The target is a protein kinase domain-containing protein from Aspergillus.

Target sequence: MEQVQQDNQYQLLLELFLSEETLDVKLTSDSSIIDPEQVVHQEPVLKRFVGYEDKIKQPEFIGKGQQGFVFKFKHNERDLCLKLFYEYTAPYSEEEVAFISPFGCEARAFARLCDLHENGRWAVQCHGWMYLTDSQLHQLREVSGPVRNDPNWYRAHWAIVKDFIADEPPSRHDKKFQNILTNFYIPKRGHILPRDVKKDNYRGDRIVDLGCTITFPFSRRYARSKQFFDFFNDLDKHQLCRWDM

Starting minibinder: MTESERLFARLIDLIEELIRLLASGSTSDDTDLAIFFTEFEIIQTFQQYKFAKEKEELGPDSGIDRIHY

Computed backbone of the complex, before any changes:
Amino acid sequence: MEQVQQDNQYQLLLELFLSEETLDVKLTSDSSIIDPEQVVHQEPVLKRFVGYEDKIKQPEFIGKGQQGFVFKFKHNERDLCLKLFYEYTAPYSEEEVAFISPFGCEARAFARLCDLHENGRWAVQCHGWMYLTDSQLHQLREVSGPVRNDPNWYRAHWAIVKDFIADEPPSRHDKKFQNILTNFYIPKRGHILPRDVKKDNYRGDRIVDLGCTITFPFSRRYARSKQFFDFFNDLDKHQLCRWDM
Amino acid sequence: MTESERLFARLIDLIEELIRLLASGSTSDDTDLAIFFTEFEIIQTFQQYKFAKEKEELGPDSGIDRIHY
Repeated sequence: MEQVQQDNQYQLLLELFLSEETLDVKLTSDSSIIDPEQVVHQEPVLKRFVGYEDKIKQPEFIGKGQQGFVFKFKHNERDLCLKLFYEYTAPYSEEEVAFISPFGCEARAFARLCDLHENGRWAVQCHGWMYLTDSQLHQLREVSGPVRNDPNWYRAHWAIVKDFIADEPPSRHDKKFQNILTNFYIPKRGHILPRDVKKDNYRGDRIVDLGCTITFPFSRRYARSKQFFDFFNDLDKHQLCRWDM
Repeated sequence: MTESERLFARLIDLIEELIRLLASGSTSDDTDLAIFFTEFEIIQTFQQYKFAKEKEELGPDSGIDRIHY
């Protein structure tokens, strides 16, 4: 607790792209029509998971990835997913590292989707961020099975809570694949560059991993790049090359 | 071709792109962003490469899976 209060990173992220206000998931998913031009020039700020102080109910280890540990848990009788991110380091300033980290990338993308009231329509529904307490980390570590002694436990505190989707991603011949392609108008309008999109990043017809996503203006400065426009101009080619990997 | 081999090939392409951007001599915001993105992509691709190598060397029974969520 005292380390959290002394952690300059915690205060930095609250200044950059996080808010301690709790996320109203229903509002961010409603039928409101939002003009993207009202949103895309603002810095996206992700609000906090309403259950951030709760004991984690019925946690179940799902897996370990490059970016963090993934758990399933119950909240208000719903299955949610908790992605617990490893600390990210790179040879950049602390501010730049925050923006390029998988946590920062995912938080900013979900925040933009929430601001557009498109939460859950292209990507899995986001429920907000949390900073796990020692008690909550202990709960997750105790059920983590083969990764209980993984050294990353000592550098994992930040999490994003999302819906848990049990469905497998479709093949490109499934009619659900056409829904996947169609829904890319959402990140395009939101100035969100998903980058290396592949079947492994999907559950059902929703992308569930935004840890490599760039949300513009990036690092508070950079406008949409050639890479953004190329991605959306060649979407089918990029998807077809990698979907069945 | 293994995933790590694919990622290594991509890493080489990104390094060549970075060299080209640096050699251009441009100082525009578009060039600064392209350099920054290319450096960022190099770092991410290298980290993906290391993870893929670890998974390939340890095998399917290691308890290390490539989960995306």

All structures and effects on binding described here are computer predictions, not measurements.

## Tyrosine at position 41

What happens when E41Y puts an aromatic ring in place of an acid on the binder's second helix? The modelled interface deteriorates, and the starting design remains the reference, the best design so far. Glu41 forms a salt bridge with the target's Arg195, whereas the tyrosine cannot be placed reliably. Losing a polar partner for the arginine is a plausible cost.

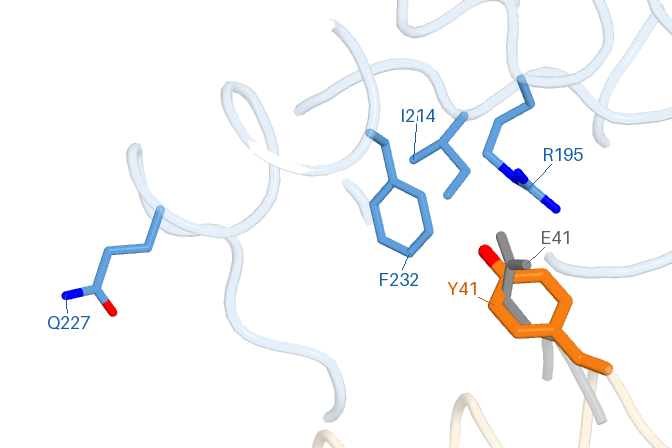
E41Y near the target's Arg195, Ile214 and Gln227, with the old side chain in gray, the new one in orange and target residues in blue. In every panel, a dashed line is a polar contact in that particular model; the text follows the consensus of the predictions, so the two can differ.

## Positions 32 and 67

Can a pair as conservative as D32E+I67V matter? Yes, the modelled interface improves, and this variant becomes the reference. On the second helix, Glu32 keeps the salt bridge that aspartate makes with the target's Arg221. In the binder's terminal loop, Ile67 rests against the target's Gly63 and Lys64, while Val67 meets Ile62, Gly63 and Val70 and forms a backbone-to-backbone hydrogen bond with Lys64.

The binder's Ile64 also settles against the target's Pro146 and Val147, although its Arg66 nears the like-charged Lys64 and its Tyr69 stops packing against Arg203. The smaller valine may seat the loop better, but neither mutation is tested alone.

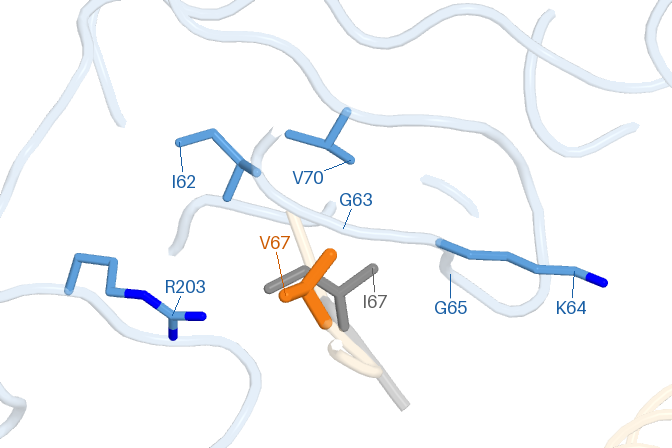
I67V among the target's Ile62, Gly63, Lys64 and Val70.

## Glutamine at position 41

What if E41Q removes the charge but keeps the shape? The modelled interface deteriorates, so Glu41 stays. Glutamine still lies against the target's Arg195, but the salt bridge is gone and no hydrogen bond replaces it. That probably outweighs the contact the binder's Tyr69 regains with the target's Arg203.

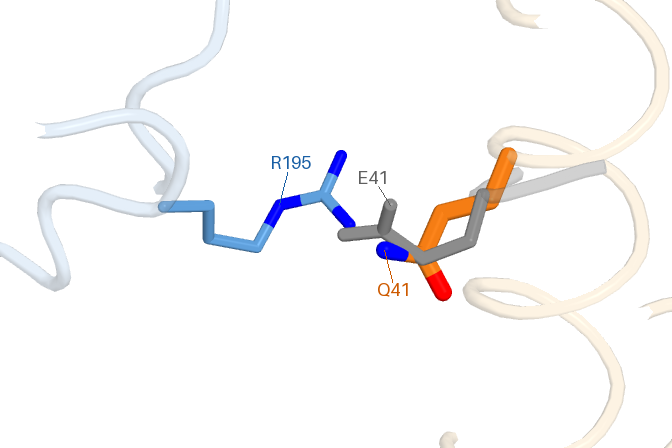
E41Q beside the target's Arg195.

## Positions 64 and 66

How does the loop take I64L+R66D? The modelled interface is essentially unchanged, and neither mutation is kept. Leu64 leaves the target's Pro146 and Val147 for Lys64. Asp66 removes the positive charge near that lysine and hydrogen-bonds to the target's Gln66. Meanwhile the binder's second helix gains some contacts and loses others, so the effects may cancel.

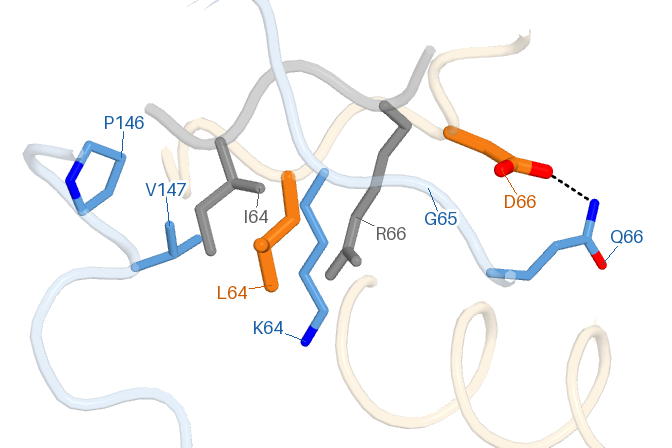
I64L+R66D with the target's Lys64, Gln66, Pro146 and Val147.

## Asparagine at position 65

What comes of turning a loop acid into its amide with D65N? The modelled interface improves, giving a new reference. Asn65 keeps the backbone hydrogen bond with the target's Lys64 and adds a bond to the backbone of Ile62, while the binder's Tyr69 returns to the target's Arg203. An amide can donate a hydrogen bond where a carboxylate cannot, though the benefit may come simply from shedding a charge beside the target's strand.

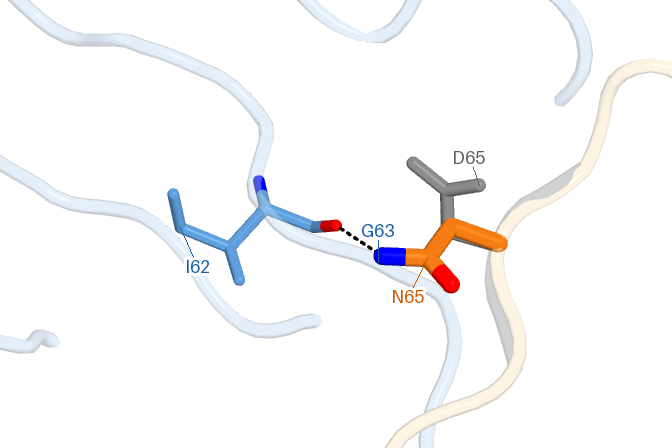
D65N next to the target's Ile62 and Gly63.

## Positions 41 and 44

Do the shorter polar side chains of E41T+Q44D suit the second helix? The modelled interface deteriorates, and the pair is dropped. Thr41 hydrogen-bonds to the target's Arg195, replacing glutamate's salt bridge and packing. Asp44 bonds to the target's Gln66 but gives up glutamine's contact with Cys212. The new bonds apparently do not repay the losses, though either mutation could be responsible.

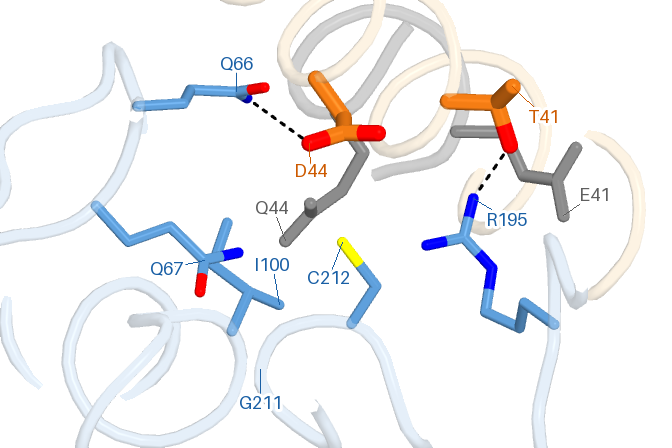
E41T+Q44D with the target's Gln66, Arg195 and Cys212.

## Positions 6 and 44

What follows when R6D+Q44R takes an arginine off the first helix and adds one to the second? The reference stands, because the modelled interface deteriorates. Arg6 forms a salt bridge with the target's Asp196 and leans on Arg242 despite their like charges, whereas Asp6 makes no lasting contact. Arg44 keeps the contact with the target's Cys212 and adds a hydrogen bond to the backbone of Gly211. The cost could lie in the lost Arg6 contacts or in accommodating a long, charged residue at 44.

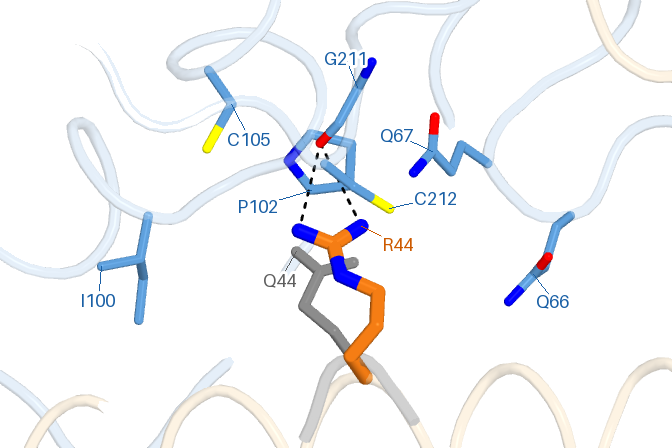
Q44R near the target's Gly211 and Cys212.

## Leucine at position 40

Does it matter if F40L trades a ring on the second helix for a smaller hydrophobic group? It does: the modelled interface improves, and Leu40 joins the reference. Leucine keeps phenylalanine's contacts with the target's Ile100 and Arg195 but lets go of Ile214. The binder's Phe37 shifts from Ile214 to the target's Leu193, and its Val67 gains contact with Ile62. Less bulk may let the helix settle more comfortably.

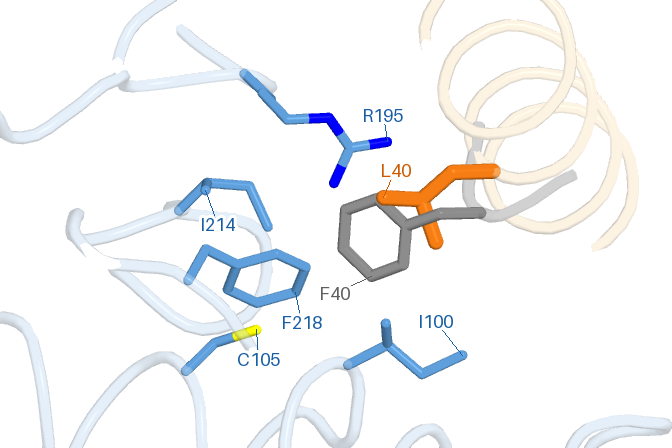
F40L among the target's Ile100, Arg195 and Ile214.

## Positions 40 and 63

What do two added aromatics, L40Y+G63W, bring? The modelled interface deteriorates sharply, and both are discarded. Tyr40 touches the target's Ile100 and Arg195 as leucine does. In the loop, Trp63 lies against the target's Pro146 and Val147, where glycine only grazes the proline.

Some contacts appear elsewhere, but the binder's Phe37 loses the target's Leu193, and its Gln44 loses both Cys212 and a hydrogen bond to Arg195. Bulk at either site may disturb the fit of the helix, and replacing glycine may also strain the loop.

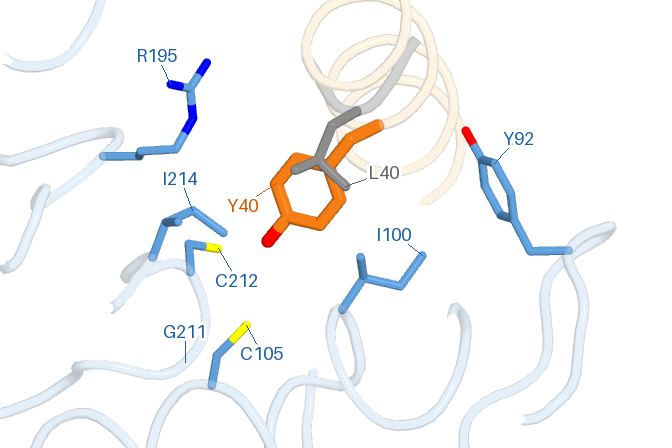
L40Y with the target's Tyr92, Ile100, Arg195 and Cys212.

## Positions 33 and 47

How does the second helix fare with L33F+Q47E? The modelled interface holds about level, so the reference stays. Leu33 touches the target's Tyr222, and Phe33 extends that to Phe216, Ser225 and Gln227. The binder's Phe37 gains packing too, while residue 47 only brushes the target in either form. The contacts do not explain why the extra packing earns nothing.

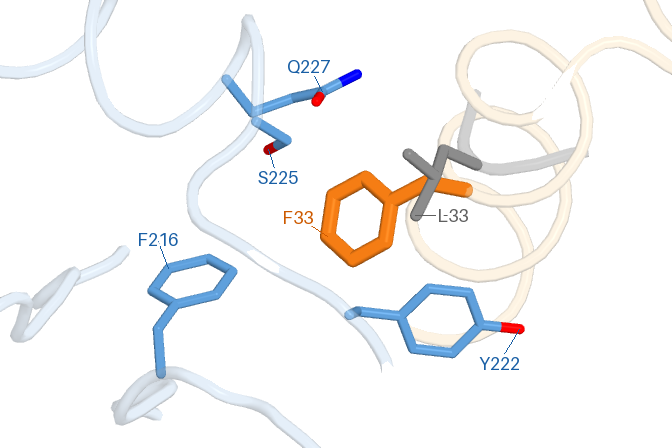
L33F among the target's Phe216, Tyr222, Ser225 and Gln227.

## Tyrosine 41 beside leucine 40

Does E41Y behave differently now that its neighbour is leucine? No, the modelled interface deteriorates again, and glutamate is retained. This time the ring rests against the target's Arg195, but without the salt bridge. The binder's Phe37 also loses the target's Leu193, and its Glu39 loses a hydrogen bond to Tyr92. As with glutamine, packing alone seems a poor substitute for a polar bond.

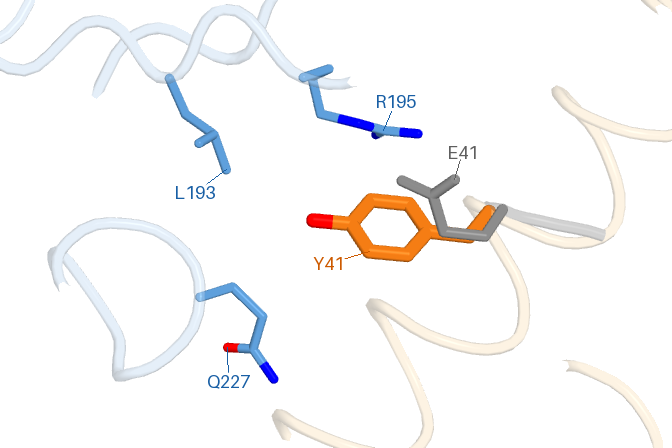
E41Y near the target's Leu193, Arg195 and Gln227.

## Positions 41 and 66

What about E41N+R66F, which removes a charge from both helix and loop? Here the modelled interface improves, and both mutations are carried forward. Asn41 exchanges the salt bridge with the target's Arg195 for a hydrogen bond. Phe66, like the arginine it replaces, hardly reaches the target's Lys64, and the binder's Val67 slips off Ile62.

Asparagine may preserve enough of the polar pairing while the loop benefits from less positive charge near a lysine. The two contributions cannot be separated.

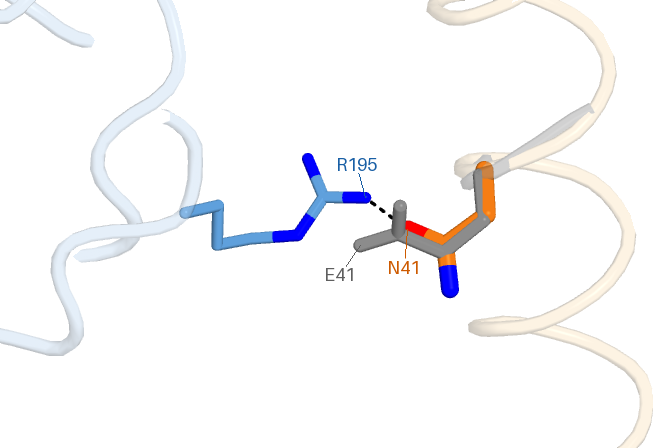
E41N beside the target's Arg195.

## Aspartate at position 51

What is the effect of F51D, farther along the second helix? The modelled interface deteriorates by a wide margin, and Phe51 is kept. Its ring covers the target's Gly65 and Gln66, whereas aspartate reaches only Gln66. The binder's Gln48 also loses its hydrogen bond to the target's Asp196. Glycine leaves the backbone exposed for a flat ring to lie on, a role that a small, charged group probably cannot fill.

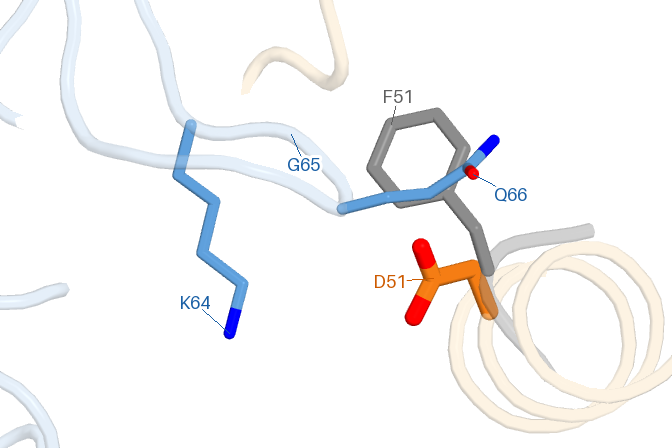
F51D against the target's Lys64, Gly65 and Gln66.

## Histidine at position 33

Does a polar ring, introduced by L33H, make a difference? The modelled interface scarcely changes, and leucine remains. In the current reference, Leu33 only skims the target's Arg221, Tyr222, Ser225 and Gln227, while histidine sits more firmly against Tyr222 and Ser225. Together with the phenylalanine variant, this suggests a tolerant position on the helix.

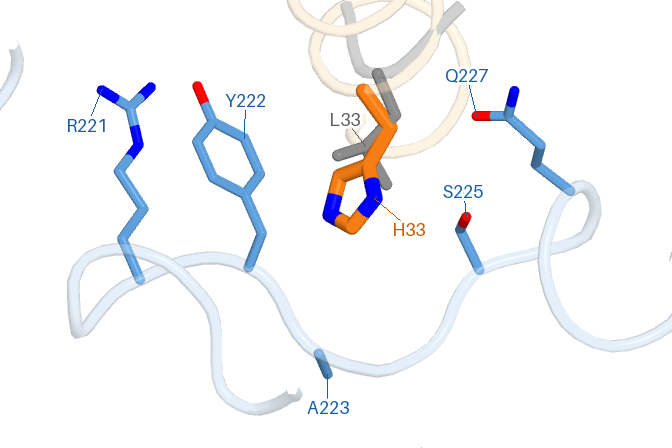
L33H near the target's Arg221, Tyr222, Ser225 and Gln227.

## Threonine at position 65

How does the loop respond to N65T? The modelled interface stays much the same, and the reference keeps Asn65. Threonine retains the backbone hydrogen bond with the target's Lys64 but loses the one to Ile62, which the binder's Val67 now touches. Either that packing compensates, or being uncharged matters more here than the extra bond.

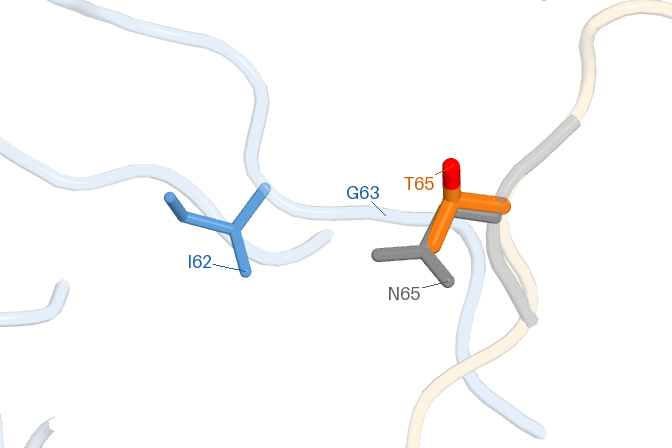
N65T next to the target's Ile62 and Gly63.

## What this target wants

The best design overall carries D32E+F40L+E41N+D65N+R66F+I67V. Its modelled interface improves greatly on the start and is predicted with confidence.

Final sequence: MTESERLFARLIDLIEELIRLLASGSTSDDTELAIFFTELNIIQTFQQYKFAKEKEELGPDSGINFVHY

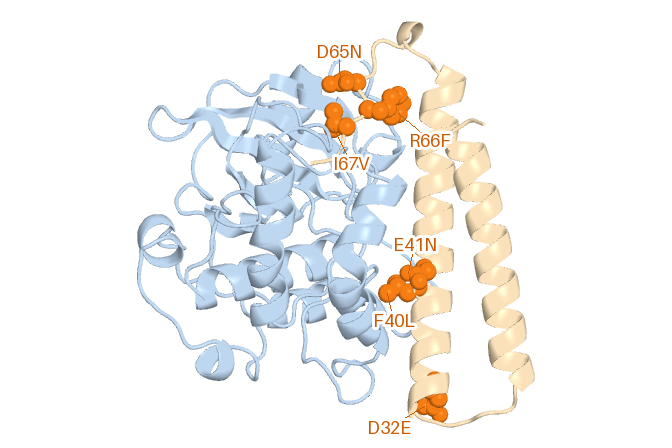
The final complex, with the target in pale blue, the binder in pale orange and side chains that differ from the start as orange spheres.

The binder's second helix and terminal loop carry the interface. On the helix, the predictions favor a ring over an acid at 51, against the target's Gly65 and Gln66, and leucine over a ring at 40, against Ile100 and Arg195. At 41 they favor a polar bond to Arg195, from glutamate or from asparagine accompanied by Phe66. Gln44 also bonds to that arginine, and Gln48 to the target's Asp196, while Phe36 and Ile43 pack against the target's Tyr92, and Phe37 against Leu193.

In the loop, the predictions favor a neutral polar residue at 65 and valine at 67, the latter tested only alongside Glu32. Both pair their backbones with the target's Lys64. The binder's His68 lies against Asp200 and Asn201, and its Tyr69 nestles among the target's Val70, Cys81, Phe164 and Val208, although neither position is varied.

The predictions disfavor an acid at 51, a residue at 41 that touches Arg195 without bonding to it, and large aromatics at 40 and 63 together. Extra contact alone, as at 33, is no guarantee of better predicted binding.